The target is the small subunit of exodeoxyribonuclease 7 from Paracoccus zeaxanthinifaciens, or possibly one domain of it. Its site is a mostly helical surface that mixes hydrophobic and charged side chains.

Target sequence: MSDIQTLSFEEAMRELEATVGKLETGEATLEDSIALYERGAALRAHCETRLREAEERVEKITLAANGQPSGTEPAEGL

The starting design is an 82-residue minibinder: SPSRRERVIEAFARLVLRQIKLDAREAKSPEEIRRVVEKHVEDLDVEEFEALIAEAERELDDDDDDAILDALEDALRRLRRR

Backbone model:
């Protein structure tokens, strides 16, 4: 429960969607809806953290590919 | 990834809109509705804000939703002027 920080992006995304669904049913009390909203906001922040980590990794890979072609392949460009 | 980011933005927009609607049910005036909206959008960027308005437009079924949408659009106009 308190281990949101251990969730993968997909795990946190599924929990965010489930939390939204609980709020959308209208069955939660006011106190319960405040707790659900706070959990959803924490899950969203975690999702953003995982996305930023993945985007930084993709940007690093993209910059490497754009800045330096492989010098070992002569014709693989096939 | 744009699609992953779009999923997060859409889910969060639904979360925020639902909470706005719940809090606004206790509001007794348009000014109280504006305060509810402003509280919940304070830290949104433009992309999240636009998604929130799109969610509100999909749920336009009664007068409370109209007042919420008006407040959202006013707040977005103020954000864009900066």

All structures and binding effects here come from computation, not experiment. Each round makes one or more swaps in the current lead, the best binder so far, and is judged against it.

What do R18K and E48V do to the starting design?

Prediction: The pair is predicted to be neutral and is not kept. Lys18 lies against the target's Leu23 and Glu24, as arginine does. Val48 gives up a salt bridge to target Arg44 but also removes a negative charge near target Glu48, so the effects may cancel.

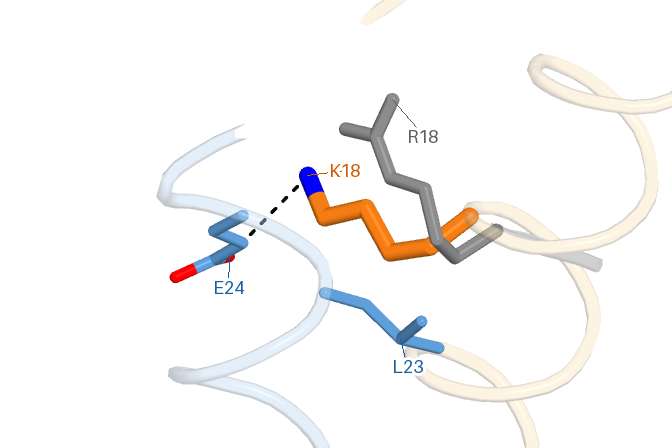
R18K, with the old side chain in gray, the new one in orange and target Leu23 and Glu24 in blue. These views use one predicted model apiece and draw its polar contacts as dashes; the text goes by what most predictions agree on, which may be fewer bonds.

How does F12Q fare?

Prediction: This swap is also expected to be neutral, leaving the lead unchanged. The binder's Phe12 rests on target Ala41 and Arg44, whereas Gln12 touches Arg44 and hydrogen-bonds to it. New contacts may offset the losses, which include the salt bridge from binder Glu48.

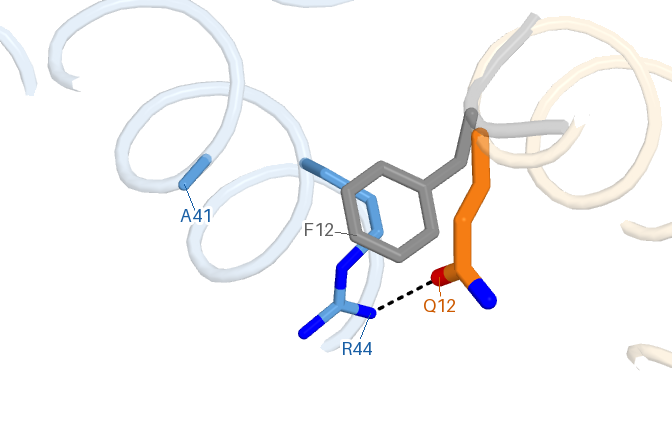
F12Q beside target Ala41 and Arg44.

What about H40Y, in the binder's second helix?

Prediction: H40Y is predicted to be beneficial and joins the current lead. Both rings pack against target Tyr37. The larger tyrosine may cover it better, though the contacts alone do not explain the gain.

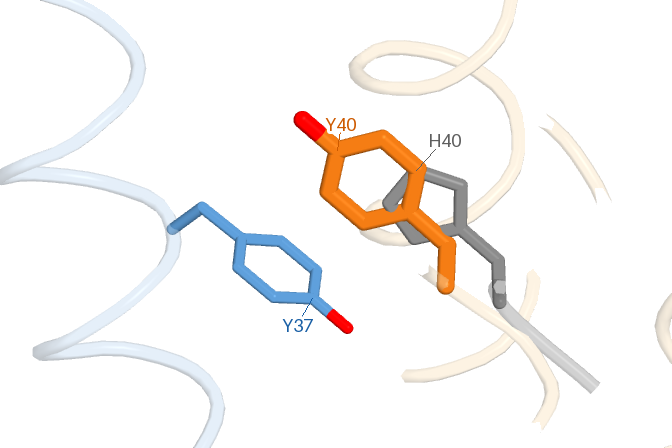
H40Y next to target Tyr37.

What happens with L22G, in the first helix?

Prediction: It is computed to be deleterious, so Leu22 stays. The leucine only grazes target Leu30 and Ser33, but glycine makes no lasting contact, and the binder's Gln19 loses its hydrogen bond and packing with Ser33. Flexible glycine plausibly loosens this stretch of helix.

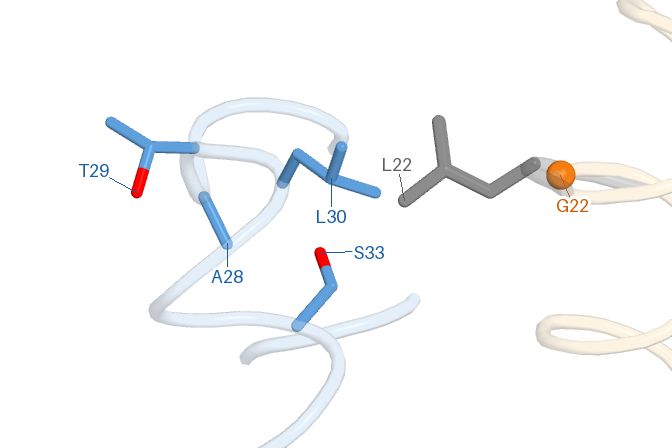
L22G near target Ala28, Thr29, Leu30 and Ser33.

How do S1D, R5I, A11F and F12E act together?

Prediction: The set is predicted to be strongly deleterious and is dropped. In the lead, binder Ala11 sits on target Leu16, binder Phe12 on Ala41 and Arg44, and binder Arg5 pairs with target Glu48, while Ser1 has no steady partner. The variant cannot be placed reliably. Crowding at position 11 or charge at 12 could be responsible, but neither is tested alone.

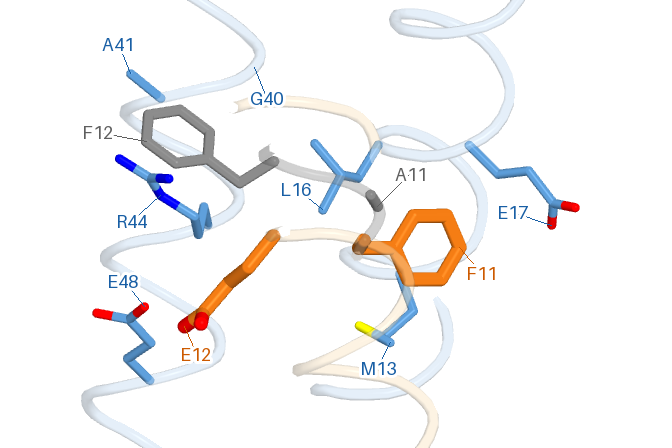
A11F and F12E among target Met13, Leu16, Ala41 and Arg44.

Does R4S make a difference?

Prediction: The modelled effect is neutral, and the lead stands. Ser4 keeps arginine's contact with target Phe9 but not with Leu51, while binder Arg5 gains a salt bridge to target Glu55. A long side chain seems unnecessary here.

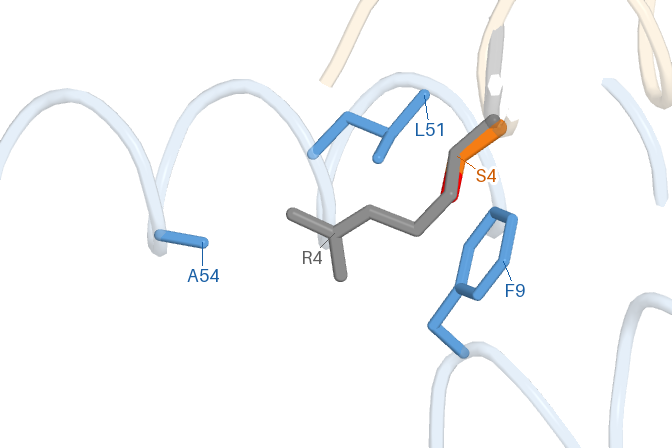
R4S with target Phe9, Leu51 and Ala54.

And R18M?

Prediction: This too is predicted to be neutral and is not adopted. Methionine lies along target Leu23 and Glu24 just as arginine does, suggesting that a positive charge adds little at this position.

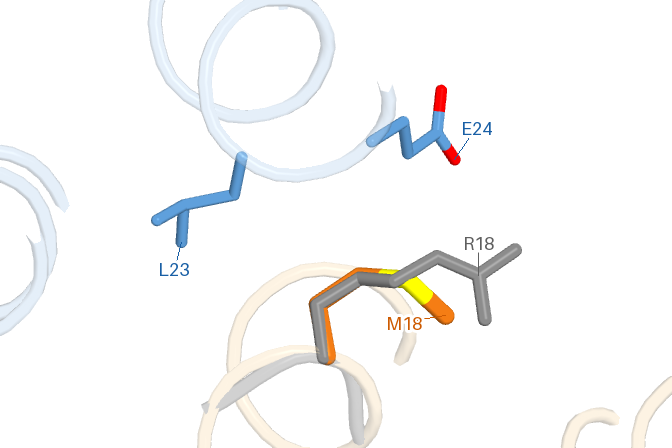
R18M beside target Leu23 and Glu24.

What comes of combining R7E, F12Y, L22R and Y40A?

Prediction: Together they are predicted to be deleterious, and none is kept. Glu7 still touches target Met13 but forfeits arginine's salt bridges to Glu10 and Glu17, and Ala40 no longer reaches target Tyr37. Tyr12 preserves the old ring's contacts, while Arg22 adds hydrogen bonds to target Ser33 and the Ala28 backbone. The losses apparently outweigh these gains.

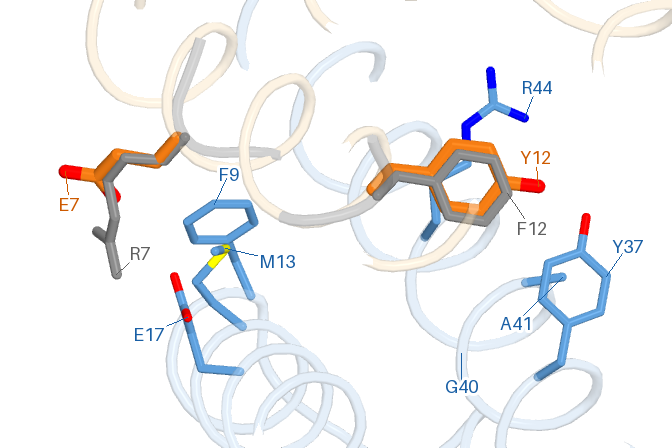
F12Y and R7E with target Met13, Glu17, Ala41 and Arg44.

What is the effect of R7L with L22P?

Prediction: A strongly deleterious effect is expected, so the lead is unchanged. Leu7 keeps the contact with target Met13 but cannot form salt bridges. Pro22 has no stable target contact, and binder Gln19 again lets go of target Ser33. Proline probably distorts the helix, though the two swaps cannot be separated.

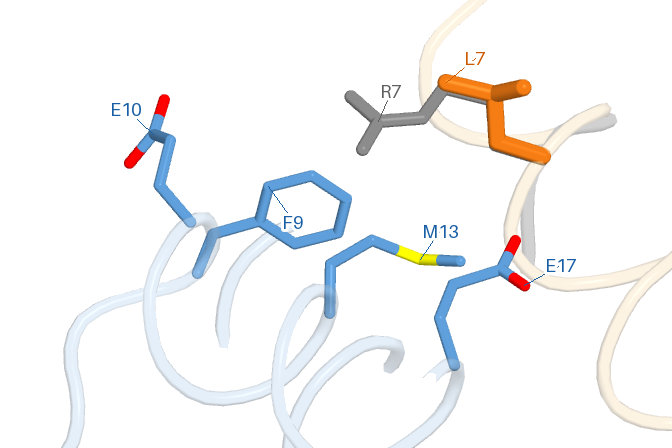
R7L among target Phe9, Glu10, Met13 and Glu17.

How does the binder respond to R4P and E48D?

Prediction: The pair is predicted to be beneficial, and both swaps enter the current lead. Pro4 retains target Phe9, while contact with target Leu51 passes to binder Arg5. In the third helix, the shorter Asp48 keeps the salt bridge to target Arg44 without lying close to target Glu48. Reduced repulsion may help, but neither swap can be credited alone.

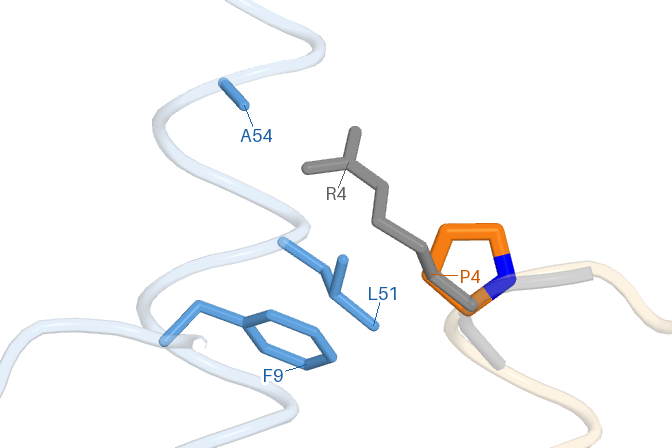
R4P near target Phe9, Leu51 and Ala54.

What follows from F12K and R14Y?

Prediction: These swaps are computed to be strongly deleterious and are discarded. No dependable binding arrangement emerges. In the lead, binder Phe12 lies against target Arg44, which could repel a lysine. Binder Arg14 touches target Val20 and forms a salt bridge to Glu24 that tyrosine cannot make. Either change could matter.

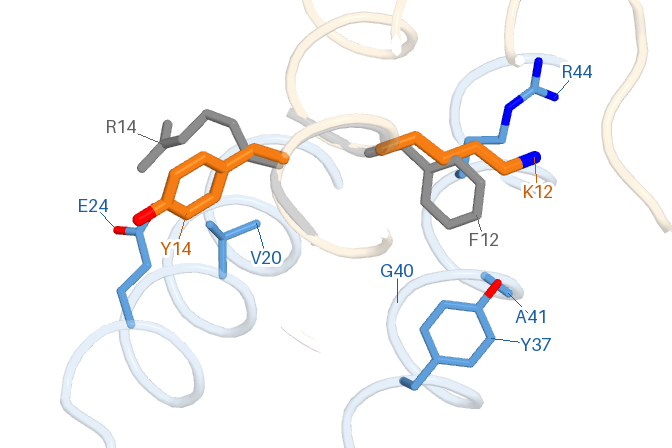
F12K and R14Y laid onto the earlier design's pose, near target Val20, Glu24, Ala41 and Arg44.

What if P4L, R5L, A11S and R18I come together?

Prediction: The round is predicted to be neutral, and the lead holds. Leu4 touches target Leu51 as well as Phe9, while Leu5 keeps Leu51 but loses the salt bridge to target Glu48. Ser11 still meets target Leu16, and Ile18 target Leu23 and Glu24. Binder Arg14 also loses its salt bridge, so packing may be compensating for lost charge pairs.

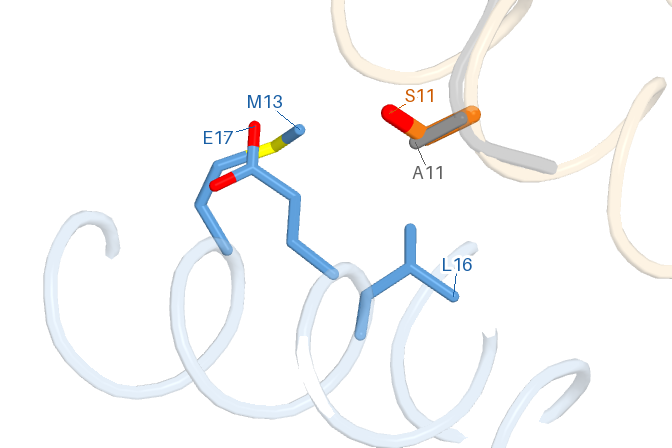
A11S beside target Met13, Leu16 and Glu17.

What does R5W do alone?

Prediction: It is predicted to be strongly deleterious and is rejected. The binder's Arg5 pairs with target Glu48 and leans on Leu51, whereas the tryptophan variant has no trustworthy placement. Since leucine is tolerated in the previous round, the bulky ring is a likelier cause than the missing charge.

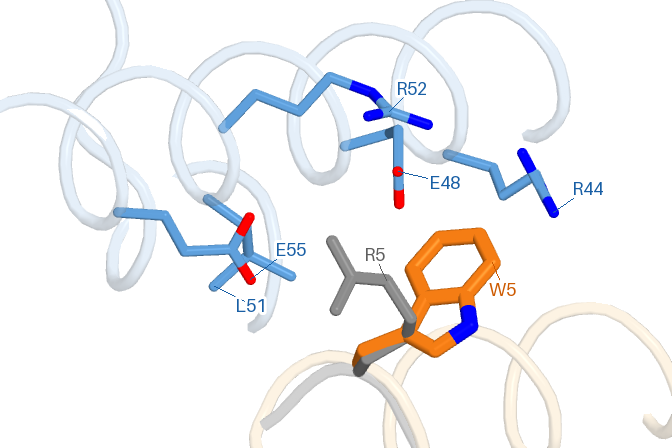
R5W superimposed on the earlier design's pose, with target Arg44, Glu48, Leu51 and Glu55.

How about D23Q?

Prediction: A neutral result is expected, and Asp23 remains. Glutamine trades aspartate's packing against target Leu30 for a hydrogen bond to target Ser33, while binder Glu26 picks up Leu30. The exchange appears to be even.

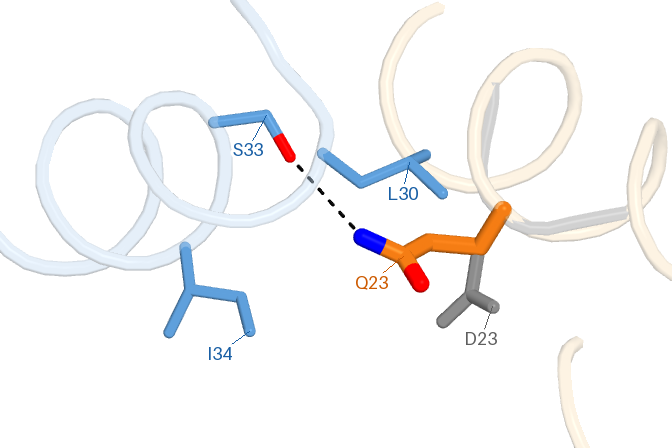
D23Q near target Leu30, Ser33 and Ile34.

What is the outcome of R5P?

Prediction: The swap is predicted to be deleterious, so Arg5 stays. Pro5 touches target Leu51 but loses the salt bridge to target Glu48, and binder Leu15 slips off target Thr19. Leu5 also lacks that bridge, so proline's constraint on the backbone may be the problem, one residue deeper into the helix than Pro4.

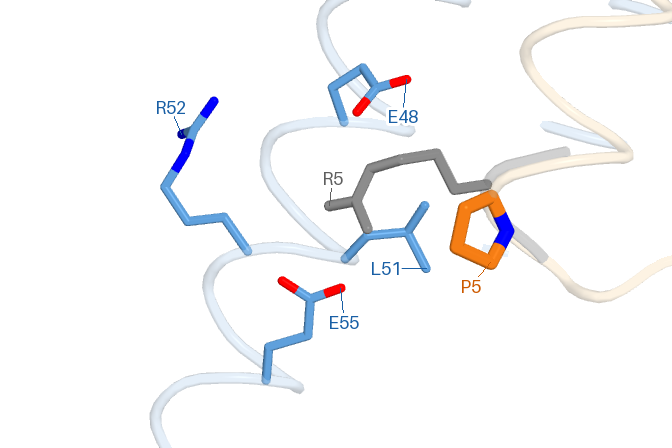
R5P with target Glu48, Leu51, Arg52 and Glu55.

Where do L15I, Q19K, L22M and D48E leave the design?

Prediction: Their combined effect is computed to be neutral, and they are not carried forward. Ile15 exchanges target Gly40 for Leu16, Lys19 adds target Ile34, and Met22 adds target Ser33. Against this, binder Glu48 again approaches the like charge of target Glu48, and binder Arg5 loses its contacts. Gains and losses may balance.

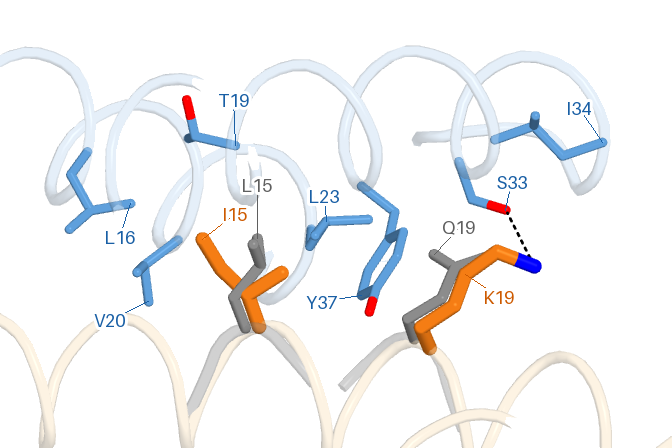
L15I and Q19K among target Leu16, Val20, Ser33, Ile34 and Tyr37.

How does F12Y behave on its own?

Prediction: It is predicted to be neutral, so Phe12 stays. Tyrosine rests on target Ala41 and Arg44 as phenylalanine does, although binder Leu15 loses touch with target Thr19. The extra hydroxyl seems to matter little, which suggests that the earlier setback involving F12Y comes from the accompanying swaps.

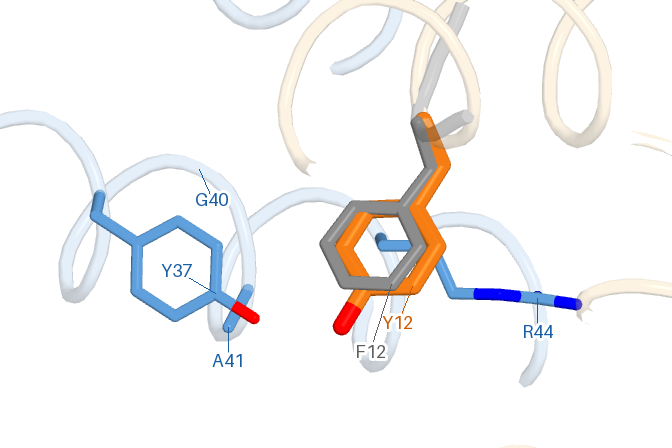
F12Y with target Tyr37, Gly40, Ala41 and Arg44.

What do R18G, Q19I, L22A and D23V do together?

Prediction: The set is predicted to be beneficial and becomes the current lead. Ile19 gives up glutamine's hydrogen bond to target Ser33 but packs against Ile34 as well as Ser33 and Tyr37. Val23 replaces a charged group against target Leu30, while the smaller Gly18 and Ala22 only brush the target. A better hydrophobic match is a plausible reason, though no swap is isolated.

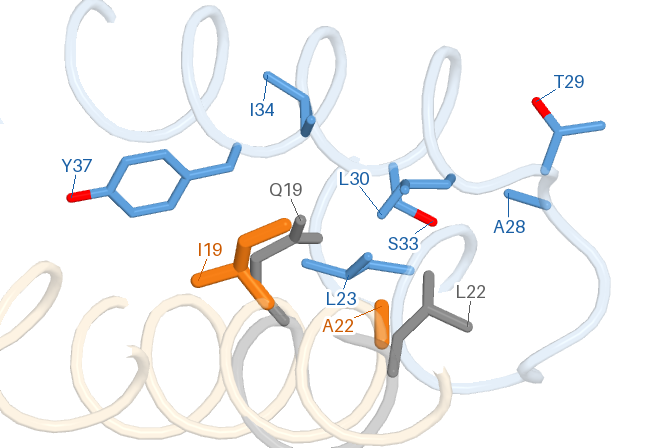
Q19I and L22A near target Leu30, Ser33, Ile34 and Tyr37.

What results from R14H with I19L?

Prediction: The pair is predicted to be strongly deleterious and is not kept. The variant finds no reliable position on the target. In the lead, binder Arg14 touches target Val20 and pairs with Glu24, which a shorter, mostly uncharged histidine may fail to do. Leucine branches differently from isoleucine and may fit target Ser33, Ile34 and Tyr37 less well. Either swap could be responsible.

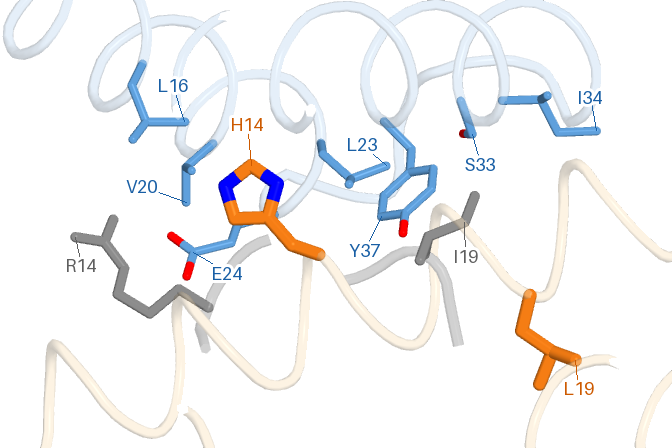
I19L and R14H laid onto the earlier design's pose, with target Val20, Glu24, Ser33, Ile34 and Tyr37.

The best design overall carries R4P, R18G, Q19I, L22A, D23V, H40Y and E48D. It is predicted to be far better than the start, with a confidently modelled interface.

Final sequence: SPSPRERVIEAFARLVLGIIKAVAREAKSPEEIRRVVEKYVEDLDVEDFEALIAEAERELDDDDDDAILDALEDALRRLRRR

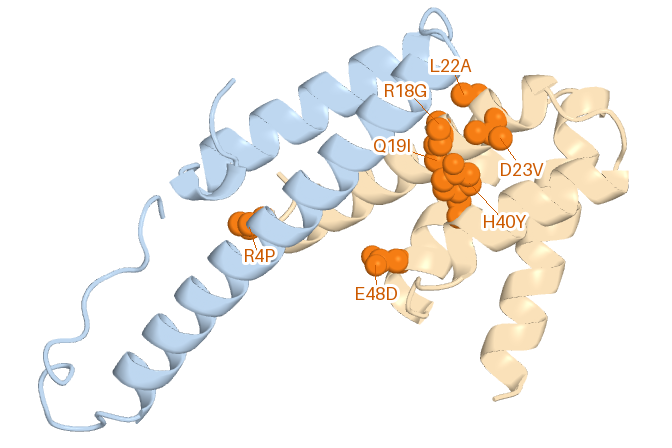
The whole final complex, with the target in pale blue, the binder in pale orange and the side chains that differ from the start as orange spheres.

The predictions favor a binder whose first helix presents a hydrophobic stripe: Val8 against target Phe9 and Cys47, a small residue at 11 against target Leu16, an uncharged one such as Phe12 against target Ala41 and Arg44, and Leu15 against target Val20 and Tyr37. Binder Ile19 and Val23 extend the stripe to target Ile34 and Leu30, and Tyr40 covers target Tyr37 from the second helix. Complementary charges line the edges, with binder Arg7 meeting target Glu10 and Glu17, Arg14 meeting target Glu24, and the short Asp48 meeting target Arg44.

Binder positions 4 and 18 tolerate varied side chains. The predictions disfavor tryptophan or proline at 5 and glycine at 22. Less certainly, since these swaps come only in groups, they also disfavor bulk at 11, charge at 12, proline at 22, and replacing Arg7 or Arg14.